Substitutions in an antibody Fv against a Desulfobacterales antibiotic biosynthesis monooxygenase

Target, an antibiotic biosynthesis monooxygenase from Desulfobacterales (possibly one domain of it): MVGLELRILLEKEKRKEFLQAFDLLSKPQDKNDACVQKTLYENVGEDGRFIWVERWKDLKALKNYLISDHYRSLLGVIEVLGELEDMQLVEFKASFDH

Starting Fv: VH: EVQLVESGGGLVQPGGSLRLSCAASGFTGVLYSVHWVRQAPGKGLEWVARIIYQAGTARYADSVKGRFTISADTSKNTAYLQMNSLRAEDTAVYYCSRRVNINNKISDVWGQGTLVTVSS VL: DIQMTQSPSSLSASVGDRVTITCRASQDIGNKLAWYQQKPGKAPKLLIYSTSSLQSGVPSRFSGSRSGTDFTLTISSLQPEDFATYYCQQYRRSPWTFGQGTKVEIK

Predicted complex (target, then binder):
């Protein structure tokens, strides 16, 4: 399981538009079950700060997504409504070893 | 192992143009973002521009807006800085850099820099 | 734009001294503050990211801290290889901005 975290800083008047865009962009793509989850987190204590989280089955599937038109569109929306502050790749490993 | 190599620097007259290249090698993944940072002789660091590789979206320092254009070529793993209407104050060493965050660890890669001299 | 005010502009110190360098951000940047070391003729080298996280391969004598919008780089026991210029850099939002630099010289 691997994760993609996009930390996003919005202009505060763009919040409504961004949430609408998340709703549209988070819908499952047909025939792509490698993406396990898409979730948006909002920082309650700091206006305009969001984390867009995606979880993928493996690194190969995520790398293919990172060159896709869908990901390109997601980044475009983020950069129109605000600014991509940071991008993080997260690798998860099983915690119950032996 | 990623290495960045800048090229295209040189001597140019005021009002002239120059294109810098930032070629990535040893990279097996997707190039995420590339930044240009410059340093005038004896001066501090100044961020110039960045591009998010997949989206092609760019941001610029106010000092270069309208004169410089950052771009990228996915097929060559290369970013470019097109510099137009050059001024004496653009004289600097230009570095390209790339930052990637994996498991809260930053990979921060810089080239060796390329010198741009704007002089009559 | 977010302005980074770095102090001092220069300092003289001896090997073994404790050195502190301060940066103040003009607005809240959270923990999105990096410290760079630069030696003459070389590209900058990342020392610390996220205010206090040490980059791989950086000696533990380097540390970073924050109080509000004030950020501090500390070198606990200065070594001969630490004579260089140091820059803070915010990366909360574009344009990324650097402090003016602090030159650490041999006393």
């Amino acid at each position: 399981m691997v994760g993609l975290e996009l930390r996003i800083l919005l202009e505060k008047e763009k919040r409504k538009e961004f949430l609408q865009a998340f709703d549209l962009l988070s819908k499952p793509q047909d025939k792509n079950d490698a993406c396990v989850q898409k979730t948006l987190y909002e920082n309650v204590g700091e206006d305009g700060r969001f984390i867009w989280v995606e979880r993928w089955k493996d690194l190969k599937a995520l790398k293919n997504y990172l060159i896709s038109d869908h990901y390109r569109s997601l980044l475009g929306v983020i950069e129109v409504l605000g600014e991509l502050e940071d991008m993080q790749l997260v690798e998860f490993k099983a915690s119950f070893d032996h | 192992e990623v290495q960045l190599v800048e090229s295209g620097g040189g001597l140019v007259q005021p009002g002239g143009s120059l294109r810098l290249s930032c070629a990535a090698s040893g990279f097996t993944g997707v190039l995420y973002s590339v930044h240009w940072v410059r340093q005038a002789p004896g001066k501090g660091l100044e961020w110039v521009a960045r591009i998010i590789y997949q989206a092609g979206t760019a941001r610029y320092a106010d000092s270069v807006k309208g004169r410089f254009t950052i771009s990228a070529d996915t097929s060559k793993n290369t970013a470019y800085l097109q510099m137009n209407s050059l001024r004496a104050e653009d004289t600097a060493v230009y570095y390209c850099s790339r930052r990637v965050n994996i498991n809260n660890k930053i990979s921060d890669v810089w080239g060796q820099g390329t010198l741009v001299t704007v002089s009559s | 734009d977010i302005q980074m005010t770095q102090s001092p502009s220069s300092l003289s110190a001896s090997v073994g001294d404790r050195v502190t360098i301060t940066c103040r951000a003009s607005q809240d940047i959270g923990n999105k503050l990096a410290w760079y070391q630069q030696k003459p003729g070389k590209a900058p080298k990342l020392l610390i990211y996220s205010t206090s996280s040490l980059q791989s391969g950086v000696p533990s004598r380097f540390s970073g801290s924050r109080s509000g919008t004030d950020f501090t780089l500390t070198i606990s026991s200065l070594q001969p290889e630490d004579f260089a210029t140091y820059y803070c850099q915010q990366y909360r939002r574009s344009p990324w901005t650097f402090g003016q630099g602090t030159k650490v010289e041999i006393k």

The site centers on a target strand running from E83 to E91, where acidic side chains mingle with the nonpolar L84, M87 and L89. Beside it lie a helix bearing Y71, L75 and E79 and a largely charged patch that includes R7, E46 and R49. CDR-H3 runs along the strand, CDR-H2 meets the helix, and VL faces the charged patch.

Nothing here is measured: all structures and effects on binding come from computational prediction. Numbering is sequential along each chain and follows no antibody scheme. Binder residues always carry the label VH or VL, and unlabeled residues are the target's. Each step is compared with the baseline, the best design up to that point.

Step 1. VH N101D + VH N104T changes two asparagines in CDR-H3. VH N101 hydrogen bonds to D86 and Q88 and pairs its backbone with L89, while VH N104 hydrogen bonds to Q88. Predicted affinity is lower, and the baseline stays. The variant has no reliable modelled pose, so its contacts are unknown. An aspartate beside D86 could be repelled, but the effects of the two substitutions cannot be separated.

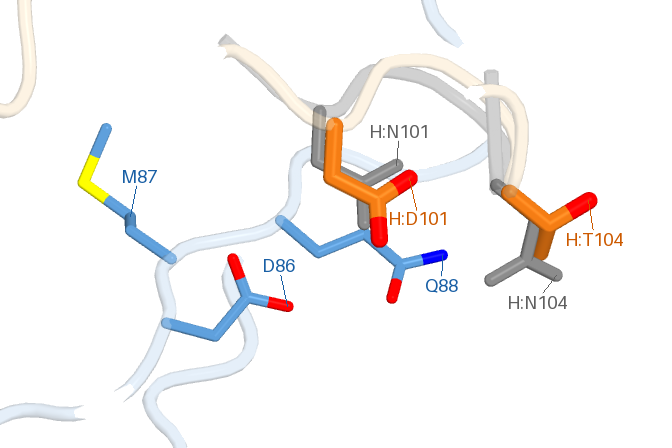
VH N101D + VH N104T near target D86, M87 and Q88, with old side chains in gray, new ones in orange and target residues in blue. Here and below, any dashes link polar atoms that lie close in one sampled model; a bond that most other predictions lack is treated as absent in the text.

Step 2. VL K32R replaces a CDR-L1 lysine lying close to the like charges of R7 and R49. Predicted binding is essentially unchanged, so the substitution is not kept. The arginine forms salt bridges with E85 and D86 but remains near R7. In such a mixed patch, repulsion may offset the new attraction.

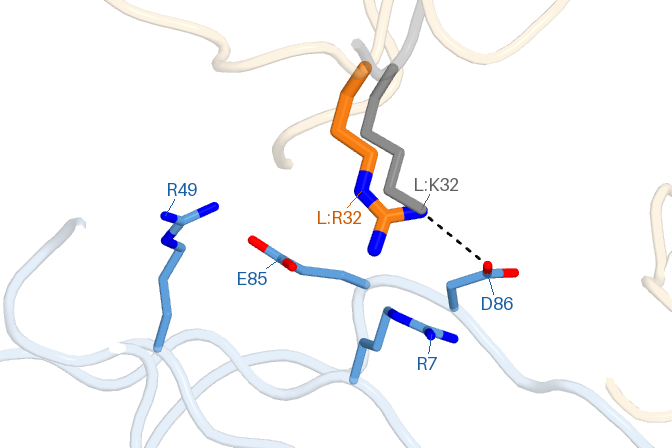
VL K32R with target R7, R49, E85 and D86.

Step 3. VL R92Y alters a CDR-L3 arginine that touches L9 and forms salt bridges with E46 and E85, while sitting near R49. The variant is predicted to bind about as tightly as the baseline and is set aside. The tyrosine rests against R49. Ring contact and relief from repulsion plausibly make up for the missing salt bridges.

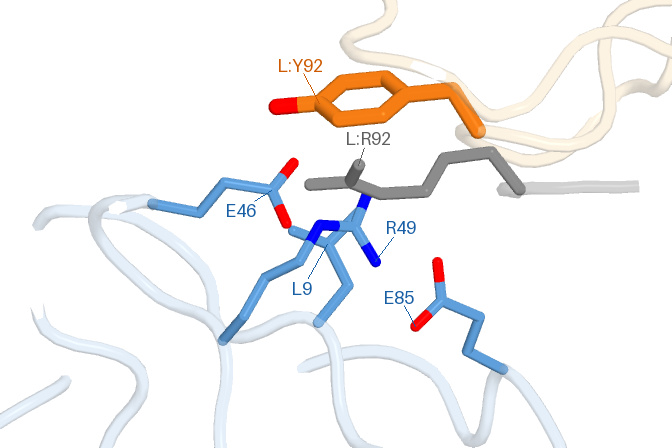
VL R92Y with target L9, E46, R49 and E85.

Step 4. VH R59S shortens a CDR-H2 arginine that forms salt bridges with E79 and E83 and hydrogen bonds to the backbone of E79 and G82. The result is a predicted loss, and the arginine stays. No dependable pose emerges. Serine has neither the charge nor the reach for that network, which suggests that this acidic corner needs a long, basic partner.

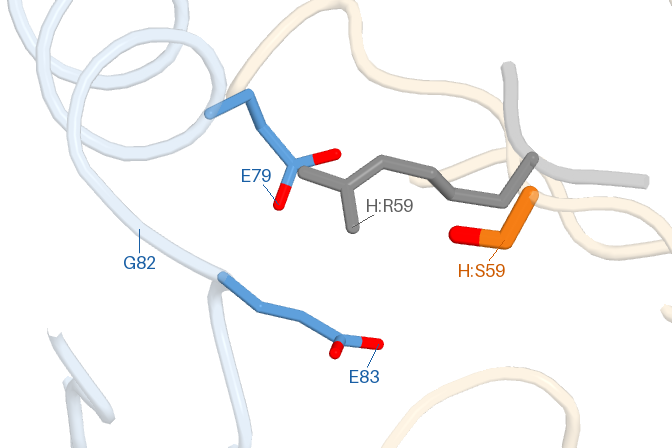
VH R59S, overlaid on the baseline pose, with target E79, G82 and E83.

Step 5. VH N103M + VL R92H involves both chains. VH N103 pairs backbones with L89 and hydrogen bonds to the backbone of E91, and VL R92 bridges to E46 and E85. Predicted affinity holds level, and neither substitution is adopted. The methionine keeps the backbone pairing and lies against V2, L59, V90 and E91, while the histidine hydrogen bonds to R49. Elsewhere VH T28 gains a hydrogen bond to K63, but the links from VH R50 to E83, VH N104 to Q88 and VL R93 to E11 disappear. Added packing seems to balance lost polar contacts.

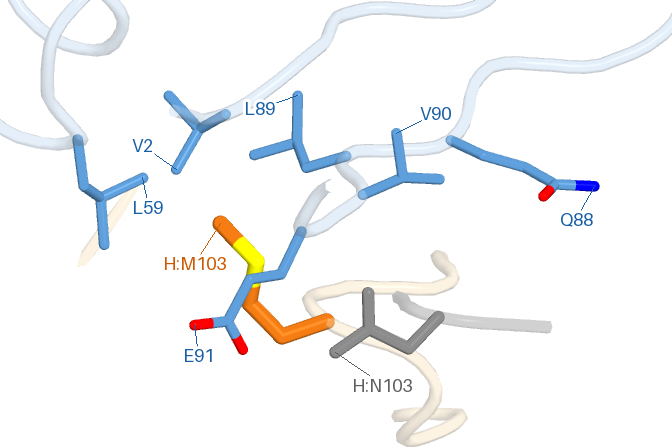
VH N103M with target V2, L59, Q88, L89, V90 and E91.

Step 6. VL S94G removes the side chain of a serine that hydrogen bonds to E83 through both its hydroxyl and its backbone. There is no clear predicted gain or loss, so the baseline stands. Glycine retains the backbone bond, although the salt bridges from VH R50 to E83 and from VL R92 to E85 drop out. The hydroxyl appears dispensable in this setting.

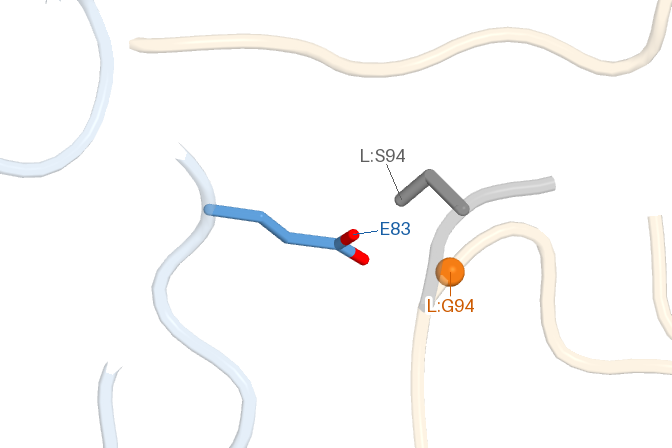
VL S94G beside target E83.

Step 7. VL R93G + VL P95K reworks CDR-L3, where VL R93 touches L9 and forms a salt bridge with E11, and VL P95 has no persistent contact. Predicted binding is much the same, and the pair is dropped. Both new residues only graze E83, the glycine also brushing E85. VH F27 gains contact with K63 and VL S94 with E83, while VH R50 loses its bridge to E83. The E11 salt bridge is probably not essential.

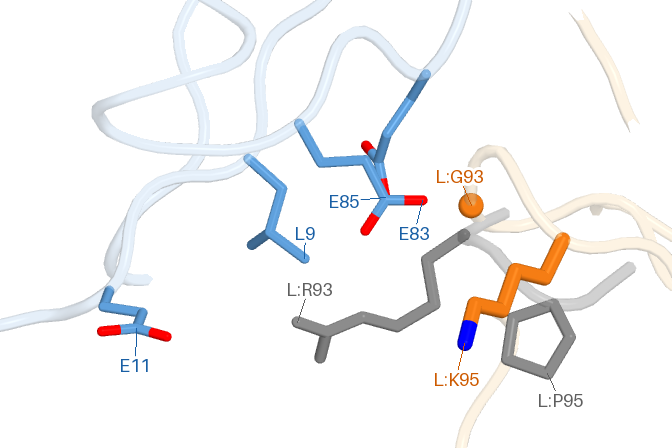
VL R93G + VL P95K with target L9, E11, E83 and E85.

Step 8. VH N101R + VL K32R puts arginine in place of the asparagine bonded to D86 and Q88 and of the lysine near R7 and R49. Predicted affinity is higher, and this variant becomes the baseline. VH R101 forms a salt bridge with D86 while keeping the Q88 contact and the backbone pairing with L89. VL R32 bridges to E85, and VH N104 adds a backbone hydrogen bond to Q88. Matching the adjacent acids E85 and D86 seems to outweigh the nearness of both arginines to R7. Since VL K32R alone is neutral in step 2, VH N101R is probably needed, though it may depend on its partner.

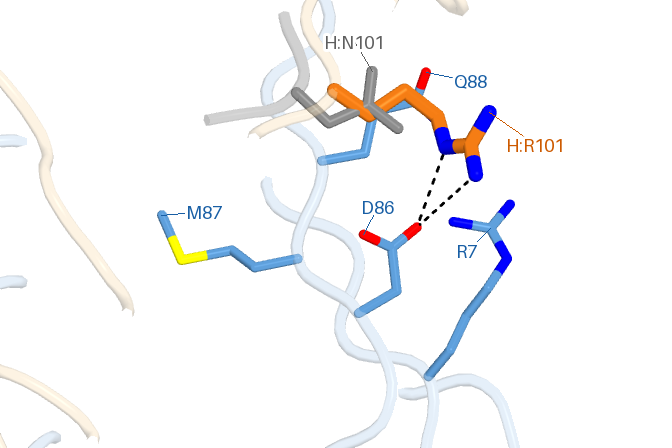
VH N101R with target R7, D86, M87 and Q88.

Step 9. VH V100L + VL G30N enlarges a valine that only brushes M87 and a glycine with no lasting contact. The variant is predicted to bind more tightly, and both substitutions are carried forward. The leucine settles against M87 and L89, the asparagine hydrogen bonds to E46, and VH T28 gains a backbone hydrogen bond to K63. Each new side chain suits its surroundings, one nonpolar and one polar, so either or both could account for the improvement.

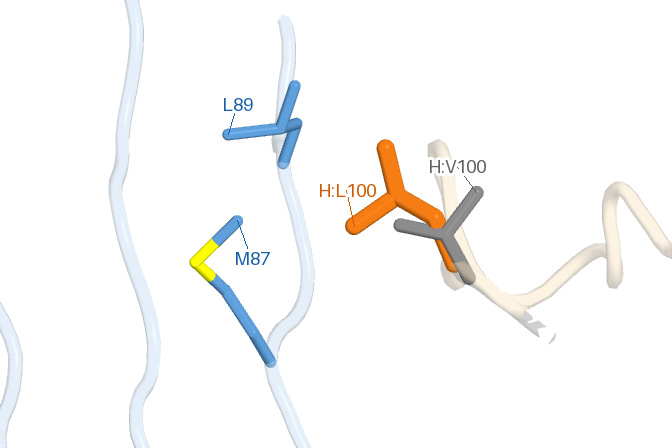
VH V100L with target M87 and L89.

Step 10. VH V30A trims a CDR-H1 valine that by now rests against L66 and L89. Predicted binding is stronger, making this the new baseline. The alanine has no stable contact of its own, but VH F27 now lies along L59, K63 and L66. The VH T28 bond to K63 and the VH L100 contact with L89 are lost. The smaller residue likely lets the loop resettle so that the phenylalanine ring covers this helical surface, an example of a substitution acting through a neighbor.

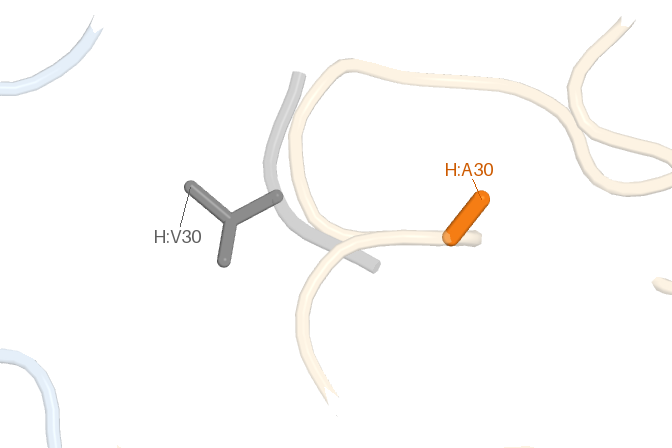
VH V30A, with the earlier binder overlaid on the new pose and no target residue near enough to draw.

Step 11. VH S33I places a branched, nonpolar side chain where serine makes no regular contact. Predicted affinity is lower, and the serine is retained. The isoleucine reaches M87, and new contacts join VH Y32 to L89, VH I52 to L75 and VH Q54 to L66. However, VH F27 leaves L59, K63 and L66. The added bulk may displace CDR-H1, giving up packing that is worth more than its replacements.

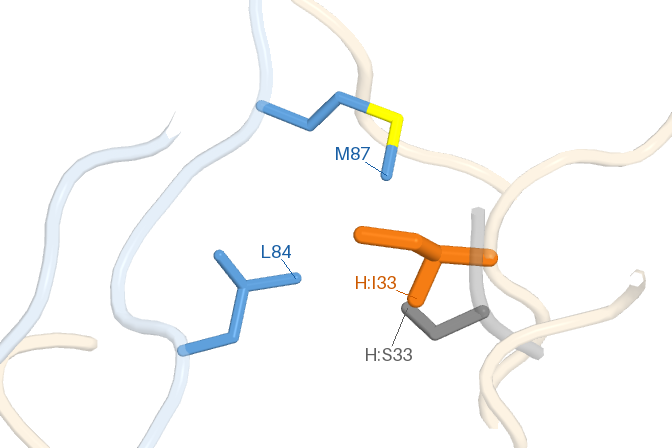
VH S33I with target L84 and M87.

Step 12. VL R92Y + VL S94A changes the arginine bridging to E46 and E85 and the serine bonded to E83. A large predicted loss follows, and the baseline is kept. The Fv adopts a different pose, in which neither new residue holds onto the target. Each position tolerates a single substitution in the starting design, so losing both polar anchors together may be too much, or the current baseline may rely on them more.

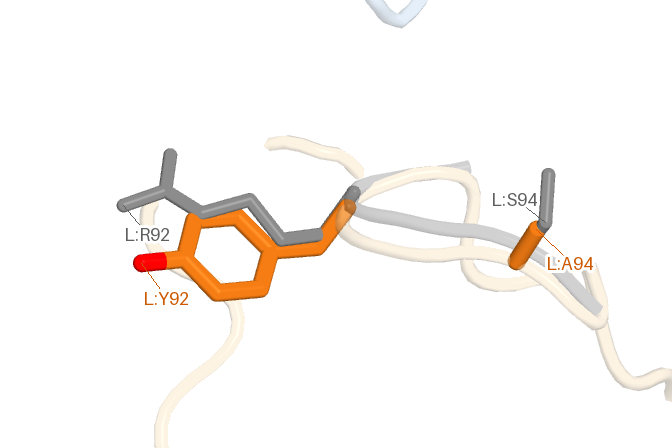
VL R92Y + VL S94A, with the earlier binder overlaid on the new pose and no target residue near enough to draw.

Step 13. VH T57S + VL R92Y takes a methyl group from a threonine that touches and hydrogen bonds to E79, and again replaces the arginine paired with E46 and E85. Predicted binding is far weaker, and both are discarded. The pose is too uncertain for contacts to be read. VL R92Y is shared with step 12, which casts suspicion on it, but it is neutral in step 3 and is not tested alone on this baseline.

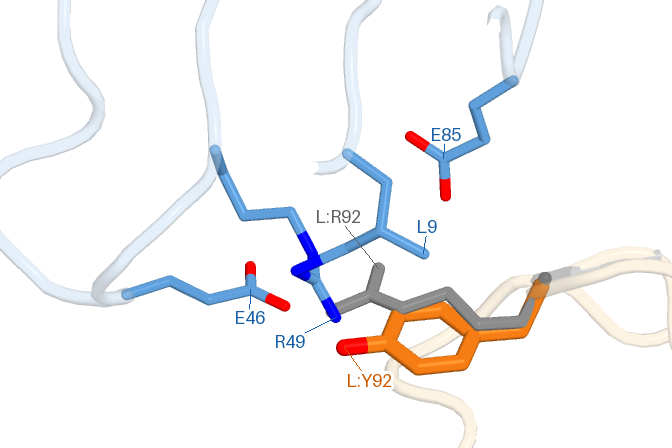
VL R92Y, overlaid on the baseline pose, with target L9, E46, R49 and E85.

Step 14. VH F27L + VH R101I replaces the ring lying on L59, K63 and L66, along with the arginine that bridges to D86, hydrogen bonds to Q88 and pairs backbones with M87 and L89. The variant is predicted to bind much more weakly and is not taken further. It yields no trustworthy pose. Leucine offers less flat surface than phenylalanine and isoleucine cannot form a salt bridge, so either could be responsible.

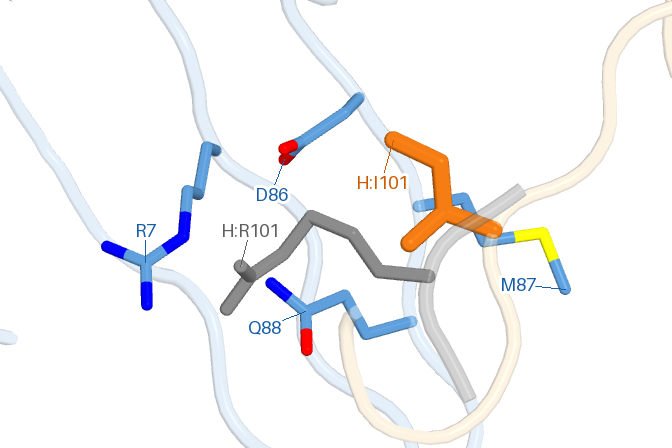
VH R101I with target R7, D86, M87 and Q88.

Step 15. VH Y32F + VH R101N alters a tyrosine that hydrogen bonds to the L84 backbone and nestles against L84, D86 and M87, and returns the arginine at D86 to asparagine. Predicted affinity is much lower, so the baseline holds. The asparagine still hydrogen bonds to D86 and pairs with L89, but the salt bridge is gone. The phenylalanine makes no sustained contact, VH F27 loses L59 and L66, and VH L31 loses L66. The tyrosine hydroxyl may help seat CDR-H1, although its removal is confounded with the lost charge.

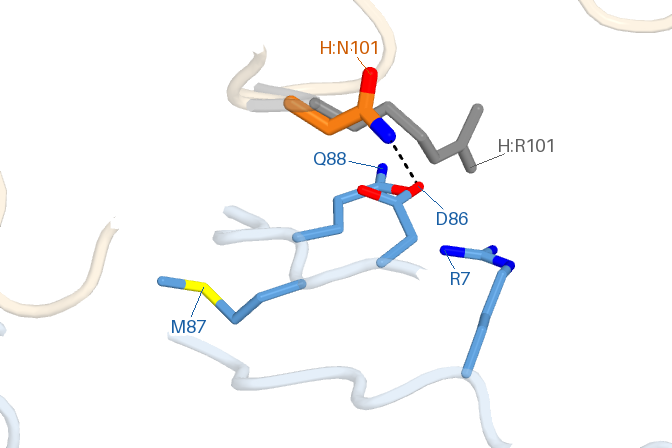
VH R101N with target R7, D86, M87 and Q88.

Step 16. VL L33V shortens a CDR-L1 leucine that does not engage the target. Predicted affinity scarcely moves, and the leucine stays. The valine likewise stays clear of the target, as might be expected of a conservative change outside the contact surface.

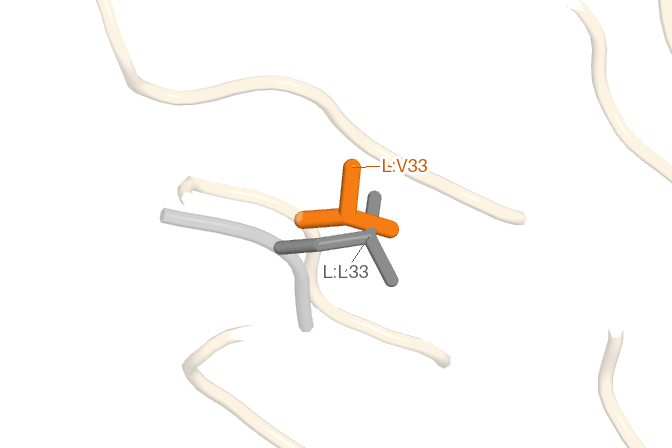
VL L33V, with no target residue near enough to draw.

Step 17. VH Y32E + VH R101L revisits the tyrosine on L84, D86 and M87 and the arginine on D86 and Q88. The predicted loss is large, and neither substitution is kept. The pose shifts, leaving the glutamate only skimming M87, Q88 and L89, and the leucine skimming R7 and Q88. VH F27 comes off its helix, while VL N30 and VL R32 gain packing with E46 and R49, respectively. Adding an acid and removing a base near D86 probably spoils the charge match, on top of losing the ring.

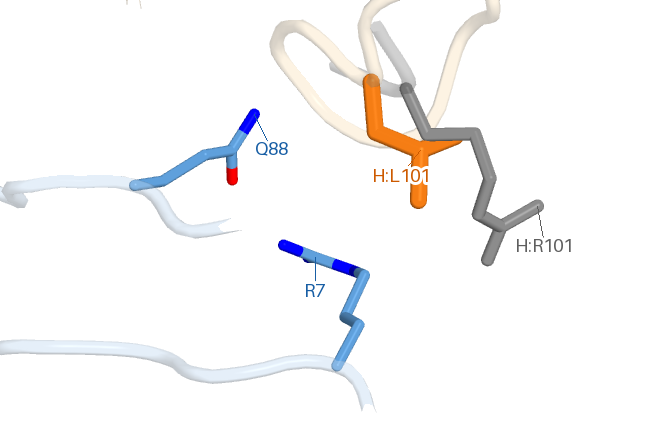
VH R101L, with the earlier binder overlaid on the new pose, near target R7 and Q88.

Step 18. VH L31G removes a side chain nestled among L66, M87 and L89. Predicted binding is far weaker, and the leucine is retained. Glycine makes only glancing contact with D86, M87 and Q88. VH F27 also loses L59 and L66, and VH Y32 loses its bond to the L84 backbone. This single substitution suggests that the leucine both fills a hydrophobic patch and holds its loop neighbors in place.

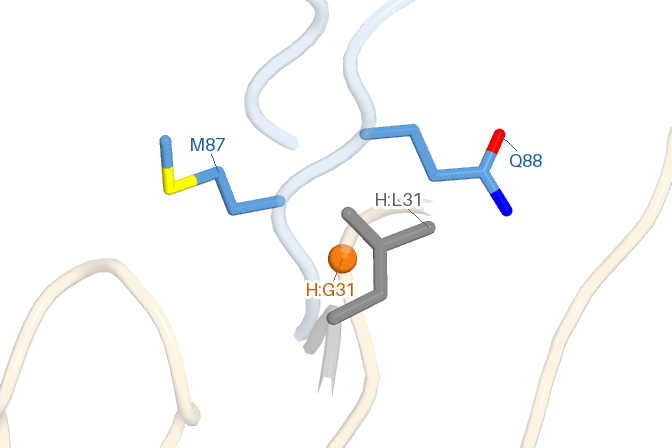
VH L31G, with the earlier binder overlaid on the new pose, near target M87 and Q88.

The best design overall is the baseline from step 10, carrying VH V30A + VH V100L + VH N101R + VL G30N + VL K32R. It is predicted to bind far more tightly than the starting Fv, and its interface is modelled with confidence.

Final Fv: VH: EVQLVESGGGLVQPGGSLRLSCAASGFTGALYSVHWVRQAPGKGLEWVARIIYQAGTARYADSVKGRFTISADTSKNTAYLQMNSLRAEDTAVYYCSRRLRINNKISDVWGQGTLVTVSS VL: DIQMTQSPSSLSASVGDRVTITCRASQDINNRLAWYQQKPGKAPKLLIYSTSSLQSGVPSRFSGSRSGTDFTLTISSLQPEDFATYYCQQYRRSPWTFGQGTKVEIK

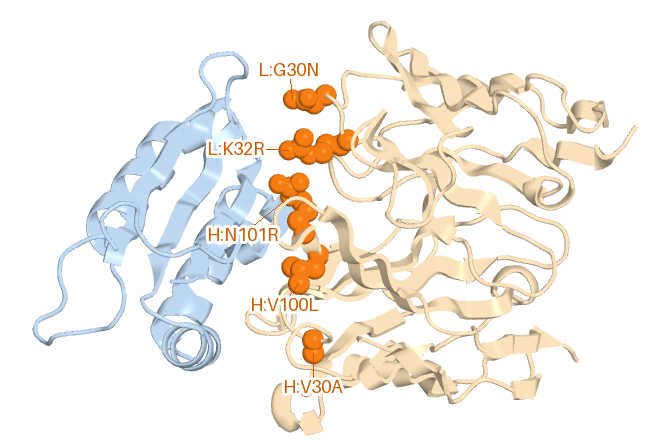
The final complex, with the target in pale blue, the binder in pale orange and the side chains that differ from the start as orange spheres.

For this target, the predictions favor nonpolar cover over L59, L66, M87 and L89, combined with basic side chains facing E79, E83, E85 and D86. Single substitutions give the clearest support for a bulky hydrophobic residue at VH 31, small residues at VH 30 and VH 33, and a long, basic one at VH 59. Contacts and paired substitutions also point to an aromatic ring at VH 27, tyrosine at VH 32, leucine at VH 100, arginine at VH 101 and VL 32, and a hydrogen bond donor at VL 30, with the CDR-H3 backbone paired along the target strand.

The predictions disfavor changes that pull VH F27 off its helix, strip positive charge from the acidic sites or bring an acid near D86. CDR-L3 tolerates several changes in the starting design, but VL R92 and VL S94 are safer kept in the final one, since a substitution predicted to be harmless on one baseline need not remain so on another.